Designing a minibinder against a Fasciola UspA domain-containing protein

An arginine stands out at this site on the UspA domain-containing protein from Fasciola. It sits where a strand gives way to a helix, offering a binder its backbone, its long aliphatic stem and its positive charge.

Target sequence: MLTDCNQTTIASETTEATNLINIRHRVLIPINNTTHCTRAIERYFELIQQSNRNDHMIIFTHIIRPCTHRALLRLRIPQIPTLVGTQIQIDRNRVMDAKSLCRDWLERAISRGIPARAFVYVDSNPNAKLIQLIKSHKADAVVIWDTDRQGSRSEKYMMKHSPVSVVVVPA

Starting minibinder, 69 residues: DDVEDIADAFEENGFTFLKKKTFTEDGDDYVMFVFETKDGDDEIYVIIKNDDDTGLITLTIIFVDPEKQ

The two are predicted to dock like this:
């Protein structure tokens, strides 16, 4: 099975005091540009800091849906044997916005002394991709938020399919 | 910049950079990166076109298994 080769990643490693060997808990947090996201994650930061948890690492993720996504069966590139290919078109402005979003959260985490990494991905099915990312990043938990009383389709999907603990933060 | 960020992302996901090549096809300029997979069994070709006129990035990813020709 092919893995995460279809993604654009903006990563800024946090080299806080070289304490990465003490990390015992990896938490994946999908992010977006909403006020609810901001409130939820800031609340989560407070919970980590109040509990004095210095063995946590946060993995921020953002998933962009492509404009087009095609399987390619044959390629015209000389000298390359054709096996399996895919072609994706992505809005550059969405990429720029996603990179800025990721950098902003990395800076916020660093300023609080919380080890973090951030990644931007491209996938046509964000819910299924998030499950894949939980596994590939070896996350121990995923953090999501409740934006209202109706519950989102994404929240219900994660509660049903997550292979790890789901932390729901009131926003 | 976007091209190099994409290459960096592949390396951060455990793919080993092998080479970078530029080429022109049908009047369009492309950048191609070749990576080796984590297992070392396969090569991945990542071909990137950043089109300023449309504002789109076209990403073509090809998996090549020399043992399964």

Every statement about binding here rests on a prediction, with structures and outcomes alike computed rather than measured. Each mutant is made from the current lead, initially the starting design, and edited residues always belong to the binder.

The first mutant has arginine in place of Phe10, leucine in place of Ile57 and tryptophan in place of Asp65. Phe10, in the first helix, grazes target Gln7. Ile57, in the fourth strand, pairs its backbone with target Ile90 and rests against Arg92, while loop residue Asp65 has no steady partner. Predicted affinity is severely compromised. No reliable pose emerges, so contacts cannot single out a cause.

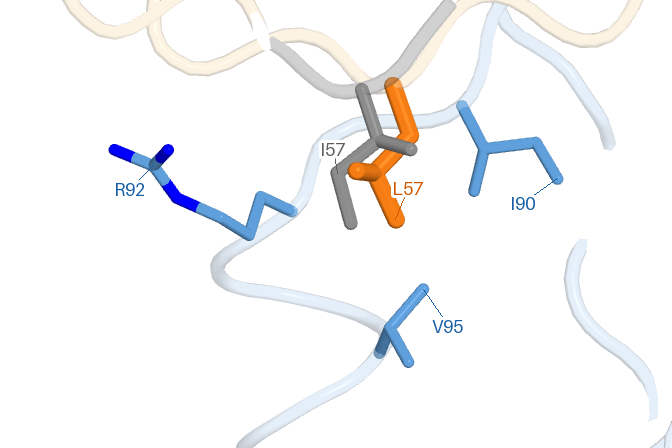
Leucine in place of Ile57 near target Ile90, Arg92 and Val95, with the old side chain gray, the new one orange and target residues blue. Dashes in these pictures mark polar contacts in a single prediction; the text follows the consensus of the predictions, so the two can differ.

The next mutant has isoleucine in place of Phe10, glycine in place of Ile57 and tyrosine in place of Val64. The first two edits revisit the positions facing target Gln7 and Arg92, and Val64, in the fourth strand, brushes target Ile80 and Leu83. The combination probably impairs binding greatly. The binder cannot be placed with confidence. Flexible glycine may loosen the pairing strand, though its effect is not isolated.

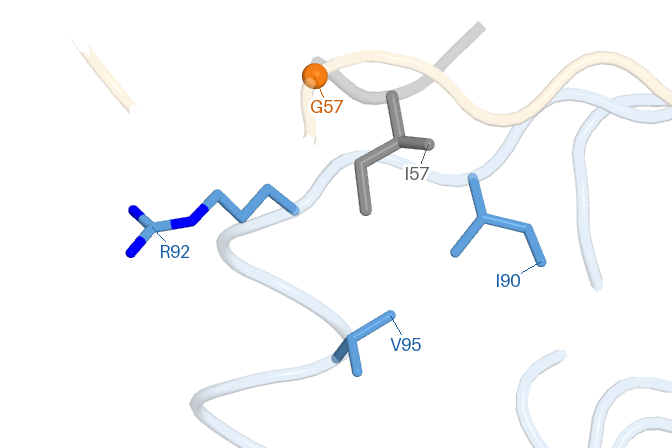
Glycine in place of Ile57, with target Ile90, Arg92 and Val95.

In the third strand, Ile47 lies against target Ile77 and Asn50 hydrogen-bonds to target Arg92. In the fourth, Phe63 touches target Leu2 and Cys5 and pairs with Val84. With valine in place of Ile47, tryptophan in place of Asn50 and valine in place of Phe63, predicted affinity falls sharply. The pose is uncertain, but a bulky ring may be a poor substitute for the arginine's small polar partner.

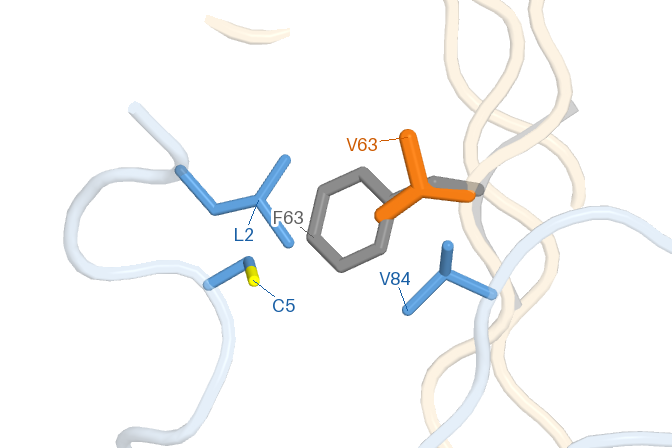
Valine in place of Phe63, laid onto the earlier pose beside target Leu2, Cys5 and Val84.

Another mutant has glycine in place of Asn13, arginine in place of Glu25 and leucine in place of Asp26. Helical Asn13 hydrogen-bonds to target Gln7 and Thr9. Glu25, in the first strand, skims target Arg76, with which loop residue Asp26 forms a salt bridge. There is reason to expect binding that is neither stronger nor weaker. None of the new residues keeps a steady contact, suggesting that these polar interactions gain little over hydration. The starting design remains the current lead.

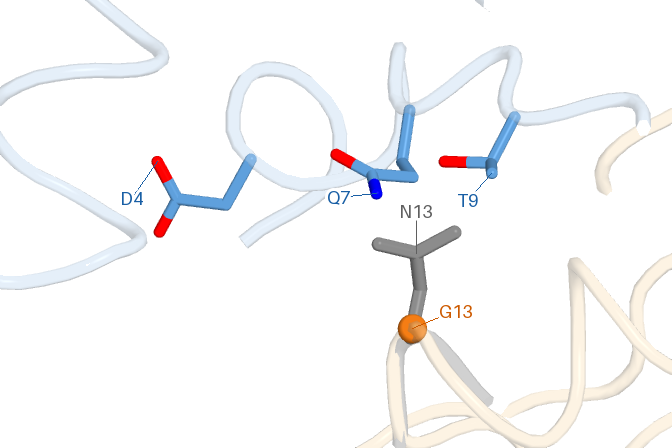
Glycine in place of Asn13, with target Asp4, Gln7 and Thr9.

A single edit puts leucine in place of Asp2, which forms a salt bridge from the start of the helix to target Lys99. This is probably a better binder, and it becomes the current lead. The leucine nestles against target Arg92, Met96 and Lys99, while binder Glu12 and Asn13 gain contacts and Ile47 leaves target Ile77. Methionine and the stems of arginine and lysine make a greasy patch, and covering it seems worth more than an exposed charge pair.

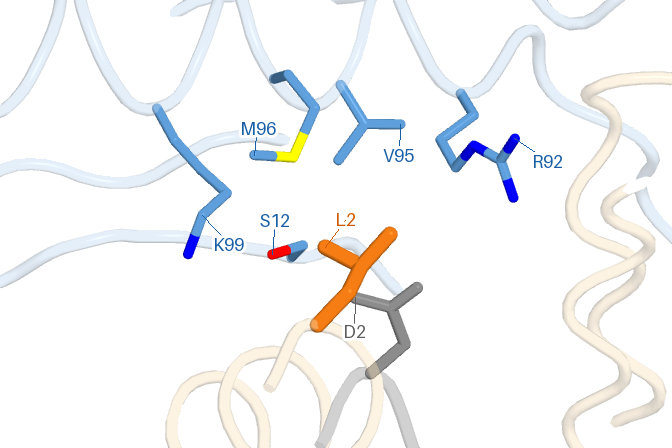
Leucine in place of Asp2, with target Arg92, Val95, Met96 and Lys99.

Onto that design go leucine in place of Phe10, lysine in place of Glu12 and leucine in place of Ile57. Phe10 now lacks a steady partner, Glu12 holds target Arg117 by a salt bridge and a backbone hydrogen bond, and Ile57 touches target Arg92 and Val95. Predicted affinity is much reduced. The pose shifts, Leu10 and Lys12 make no lasting contact, and Leu57 keeps only its backbone pairing. Reversing the charge opposite target Arg117 is a plausible contributor.

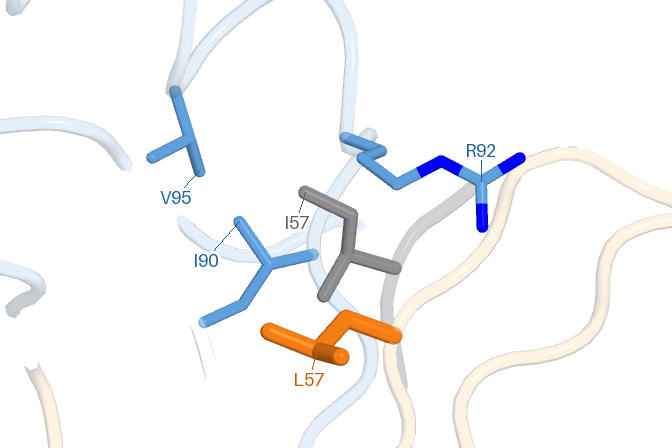
Leucine in place of Ile57, with target Ile90, Arg92 and Val95.

The next edit is valine in place of Ile6, a helix residue without a steady target contact. It probably impairs binding. Val6 picks up target Ile10 while binder Asn13 loses target Phe119, an exchange that does not clearly explain the result. The shorter side chain may support the helix less well.

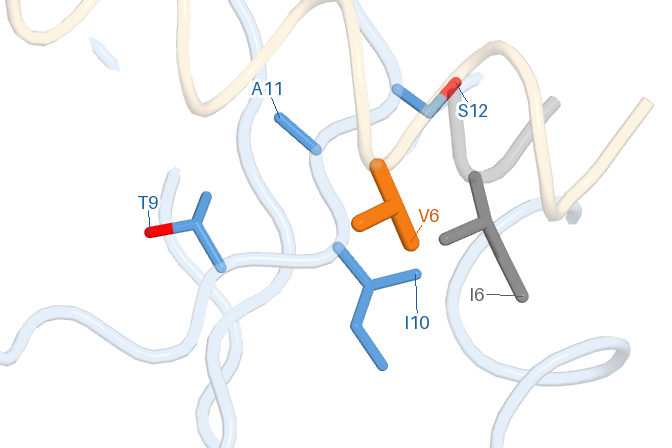
Valine in place of Ile6, with target Thr9, Ile10, Ala11 and Ser12.

Helical Ala9 sits against target Ala11. In the fourth strand, Leu56 lightly touches target Cys67 and Gln89 through Asp91, and Ile61 pairs with target Thr86. With leucine in place of Ala9, valine in place of Leu56 and lysine in place of Ile61, modelled affinity drops steeply. No dependable pose results. Crowding at position 9 or a buried charge at 61 could be responsible.

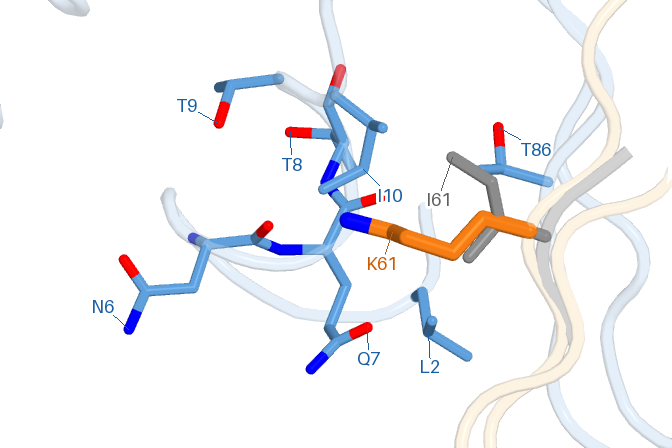
Lysine in place of Ile61, laid onto the earlier pose near target Thr8, Ile10 and Thr86.

A further mutant has leucine in place of Glu12, isoleucine in place of Gly55 and valine in place of Ile57. Glu12 is the partner of target Arg117, and Gly55 and Ile57 pair with the backbones of target Arg92 and Ile90. There is reason to expect far weaker binding. The pose is unresolved, but losing the salt bridge and adding bulk at the start of the pairing strand are both candidate causes.

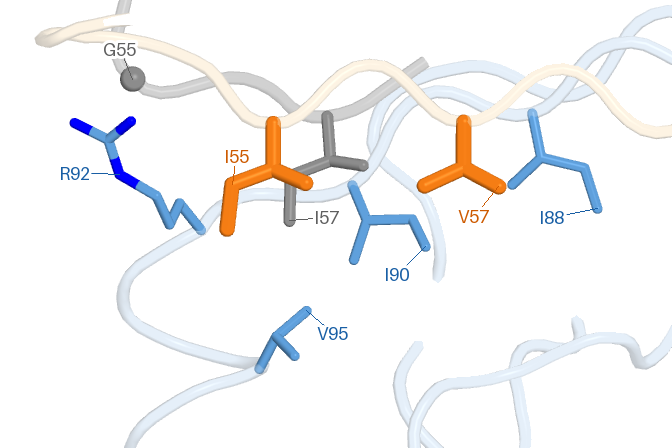
Valine in place of Ile57 and isoleucine in place of Gly55, laid onto the earlier pose by target Ile88, Ile90, Arg92 and Val95.

Next come isoleucine in place of Asp52, leucine in place of Ile57 and alanine in place of Lys68. Loop residue Asp52 forms a salt bridge with target Arg92, Ile57 leans on that same arginine, and Lys68 has no steady partner. This is probably a worse binder. Leu57 preserves the old contacts and Ala68 stays free, but Ile52 only grazes the arginine, which makes the lost charge pair the likeliest cause.

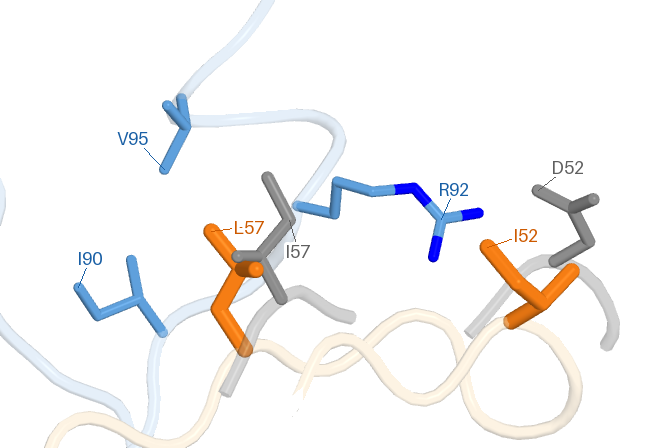
Leucine in place of Ile57 and isoleucine in place of Asp52, with target Ile90, Arg92 and Val95.

Along one face of the fourth strand, a mutant has asparagine in place of Thr60, alanine in place of Ile62 and isoleucine in place of Val64. Thr60 hydrogen-bonds to target Gln87, Ile62 rests on target Leu83, and Val64 just reaches that leucine. Predicted affinity is improved, and all three edits join the current lead. Asn60 keeps the hydrogen bond and lies against target Leu75 and Gln87, Ala62 still meets target Leu83, and Ile64 reaches target Pro81. Binder Phe23 and Tyr45 also gain contacts with target Ile77 and Leu83. The sheet may fit this nonpolar stretch more closely, though no one edit can take the credit.

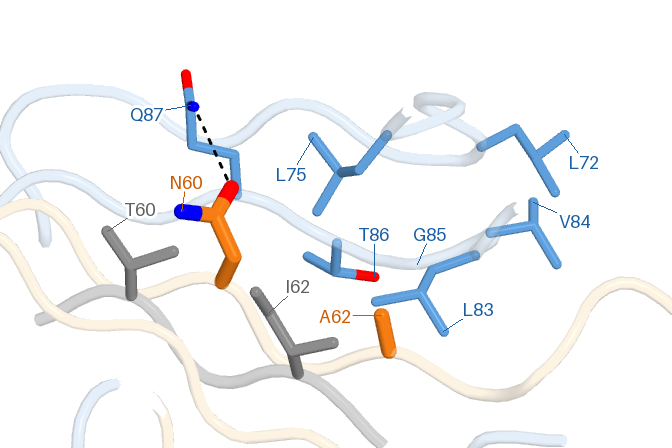
Asparagine in place of Thr60 and alanine in place of Ile62, with target Leu75, Leu83 and Gln87.

The following edit is isoleucine in place of Phe10, whose ring now lies against target Gln7. It probably makes little difference to binding and is not kept. Ile10 merely brushes target Thr9, so the aromatic contact appears dispensable when another hydrophobic residue fills the position.

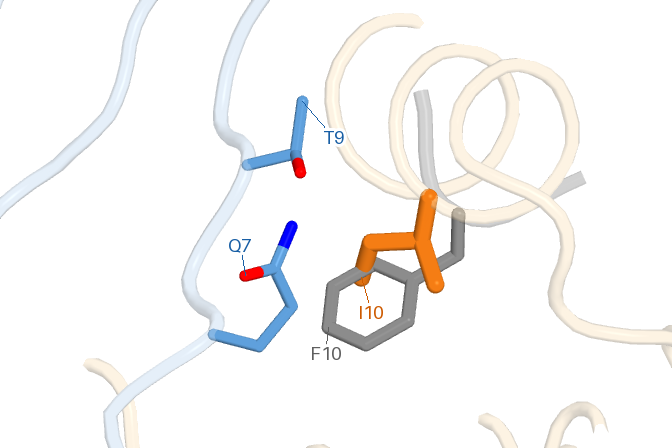
Isoleucine in place of Phe10, with target Gln7 and Thr9.

In the current lead, Phe63 touches target Met1 and pairs with target Val84. With lysine in place of Phe63, predicted affinity holds, and the edit is set aside. Lys63 loses the methionine contact but retains the backbone pairing, which seems to be this position's main contribution.

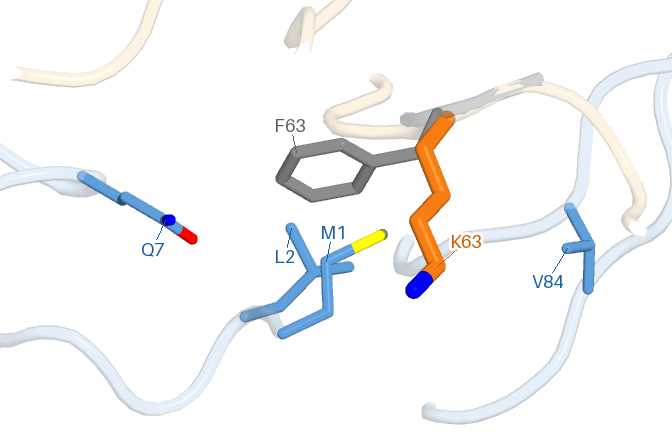
Lysine in place of Phe63, with target Met1, Leu2, Gln7 and Val84.

Another mutant combines leucine in place of Lys49, aspartate in place of Asn50 and leucine in place of Ile57. Lys49 has no steady partner, Asn50 hydrogen-bonds to target Arg92, and Ile57 touches target Arg92 and Val95. There is reason to expect about the same binding, so the current lead stands. Leu49 stays free, Asp50 forms a salt bridge with the arginine, and Leu57 loses touch with it while keeping its other contacts. A gain and a loss may cancel, or both may be small.

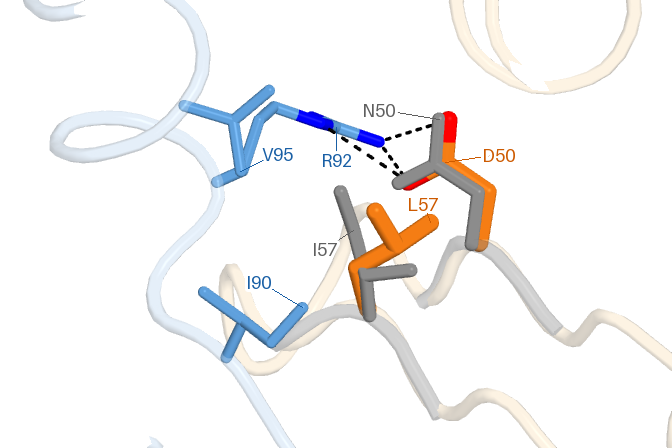
Leucine in place of Ile57 and aspartate in place of Asn50, with target Ile90, Arg92 and Val95.

Next are arginine in place of Leu2, leucine in place of Asp51 and tyrosine in place of Asp65. Binder Leu2 covers the patch around target Met96, Asp51 skims target Arg92, and Asp65 now pairs with target Thr82 and touches Val84. This is probably a far worse binder. No trustworthy pose remains. An arginine between target Arg92 and Lys99 could be repelled, although the other edits may share the blame.

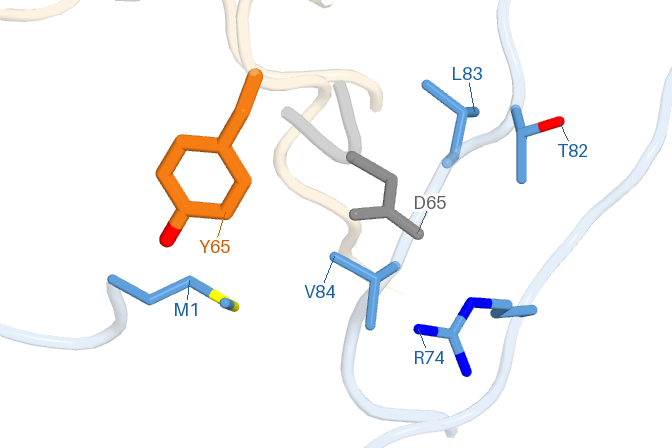
Tyrosine in place of Asp65, laid onto the earlier pose near target Thr82, Leu83 and Val84.

A further mutant has glycine in place of Ala9, alanine in place of Asn13 and glutamate in place of Lys21. Ala9 lies along target Thr9 through Ala11, Asn13 hydrogen-bonds to target Asn6 and Thr9, and Lys21, in the first strand, grazes target Pro78 and Ile80. Predicted affinity is essentially unaltered, and the edits are not kept. Gly9 scarcely reaches target Ala11 and the other two lose contact, suggesting that these side chains contribute little.

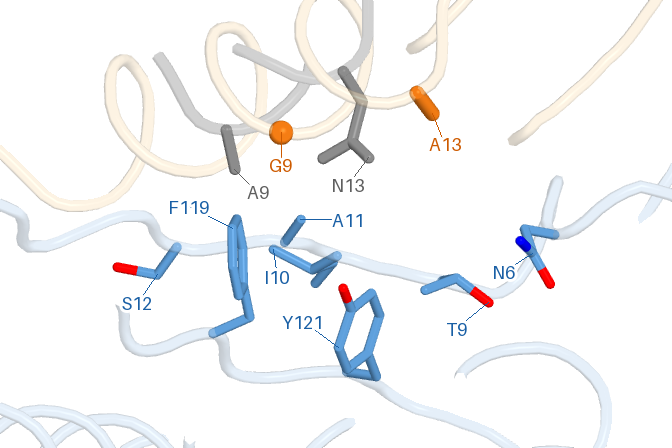
Alanine in place of Asn13 and glycine in place of Ala9, with target Asn6, Thr9, Ala11 and Phe119.

The best design overall has leucine in place of Asp2, asparagine in place of Thr60, alanine in place of Ile62 and isoleucine in place of Val64. It is predicted to bind far better than the start, with a confidently modelled interface.

Final sequence: DLVEDIADAFEENGFTFLKKKTFTEDGDDYVMFVFETKDGDDEIYVIIKNDDDTGLITLNIAFIDPEKQ

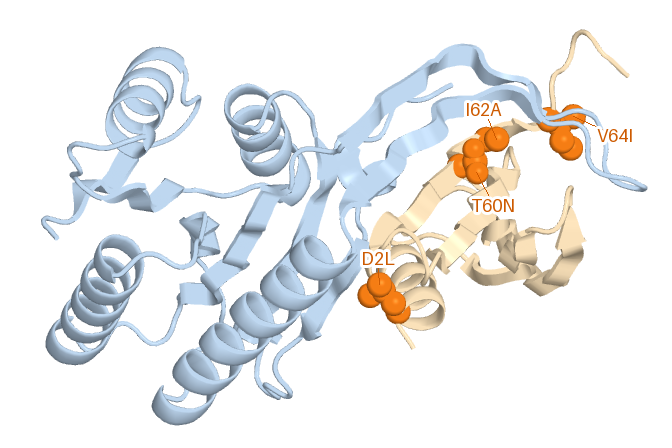
The whole final complex, with the target pale blue, the binder pale orange and side chains that differ from the start as orange spheres.

The predictions favor a binder whose residues 55 to 65 pair, backbone to backbone, with the target from Arg92 back to Thr82. Along that stretch they favor asparagine, alanine and isoleucine together at 60, 62 and 64, facing target Leu75, Leu83 and Pro81. The clearest single preference is leucine at binder position 2, against target Arg92, Met96 and Lys99, and isoleucine is preferred to valine at 6. Combined edits suggest, less firmly, keeping acids at 12 and 52 for target Arg117 and Arg92, a small polar or acidic residue at 50, glycine at 55 and sizeable aliphatic residues at 57 and 61. Positions 10, 13 and 63 tolerate some change. The edits to avoid, though each is seen only alongside others, are positive charge at 2, 10, 12 or 61, glycine at 57, and added bulk at 9, 50, 55 or 65.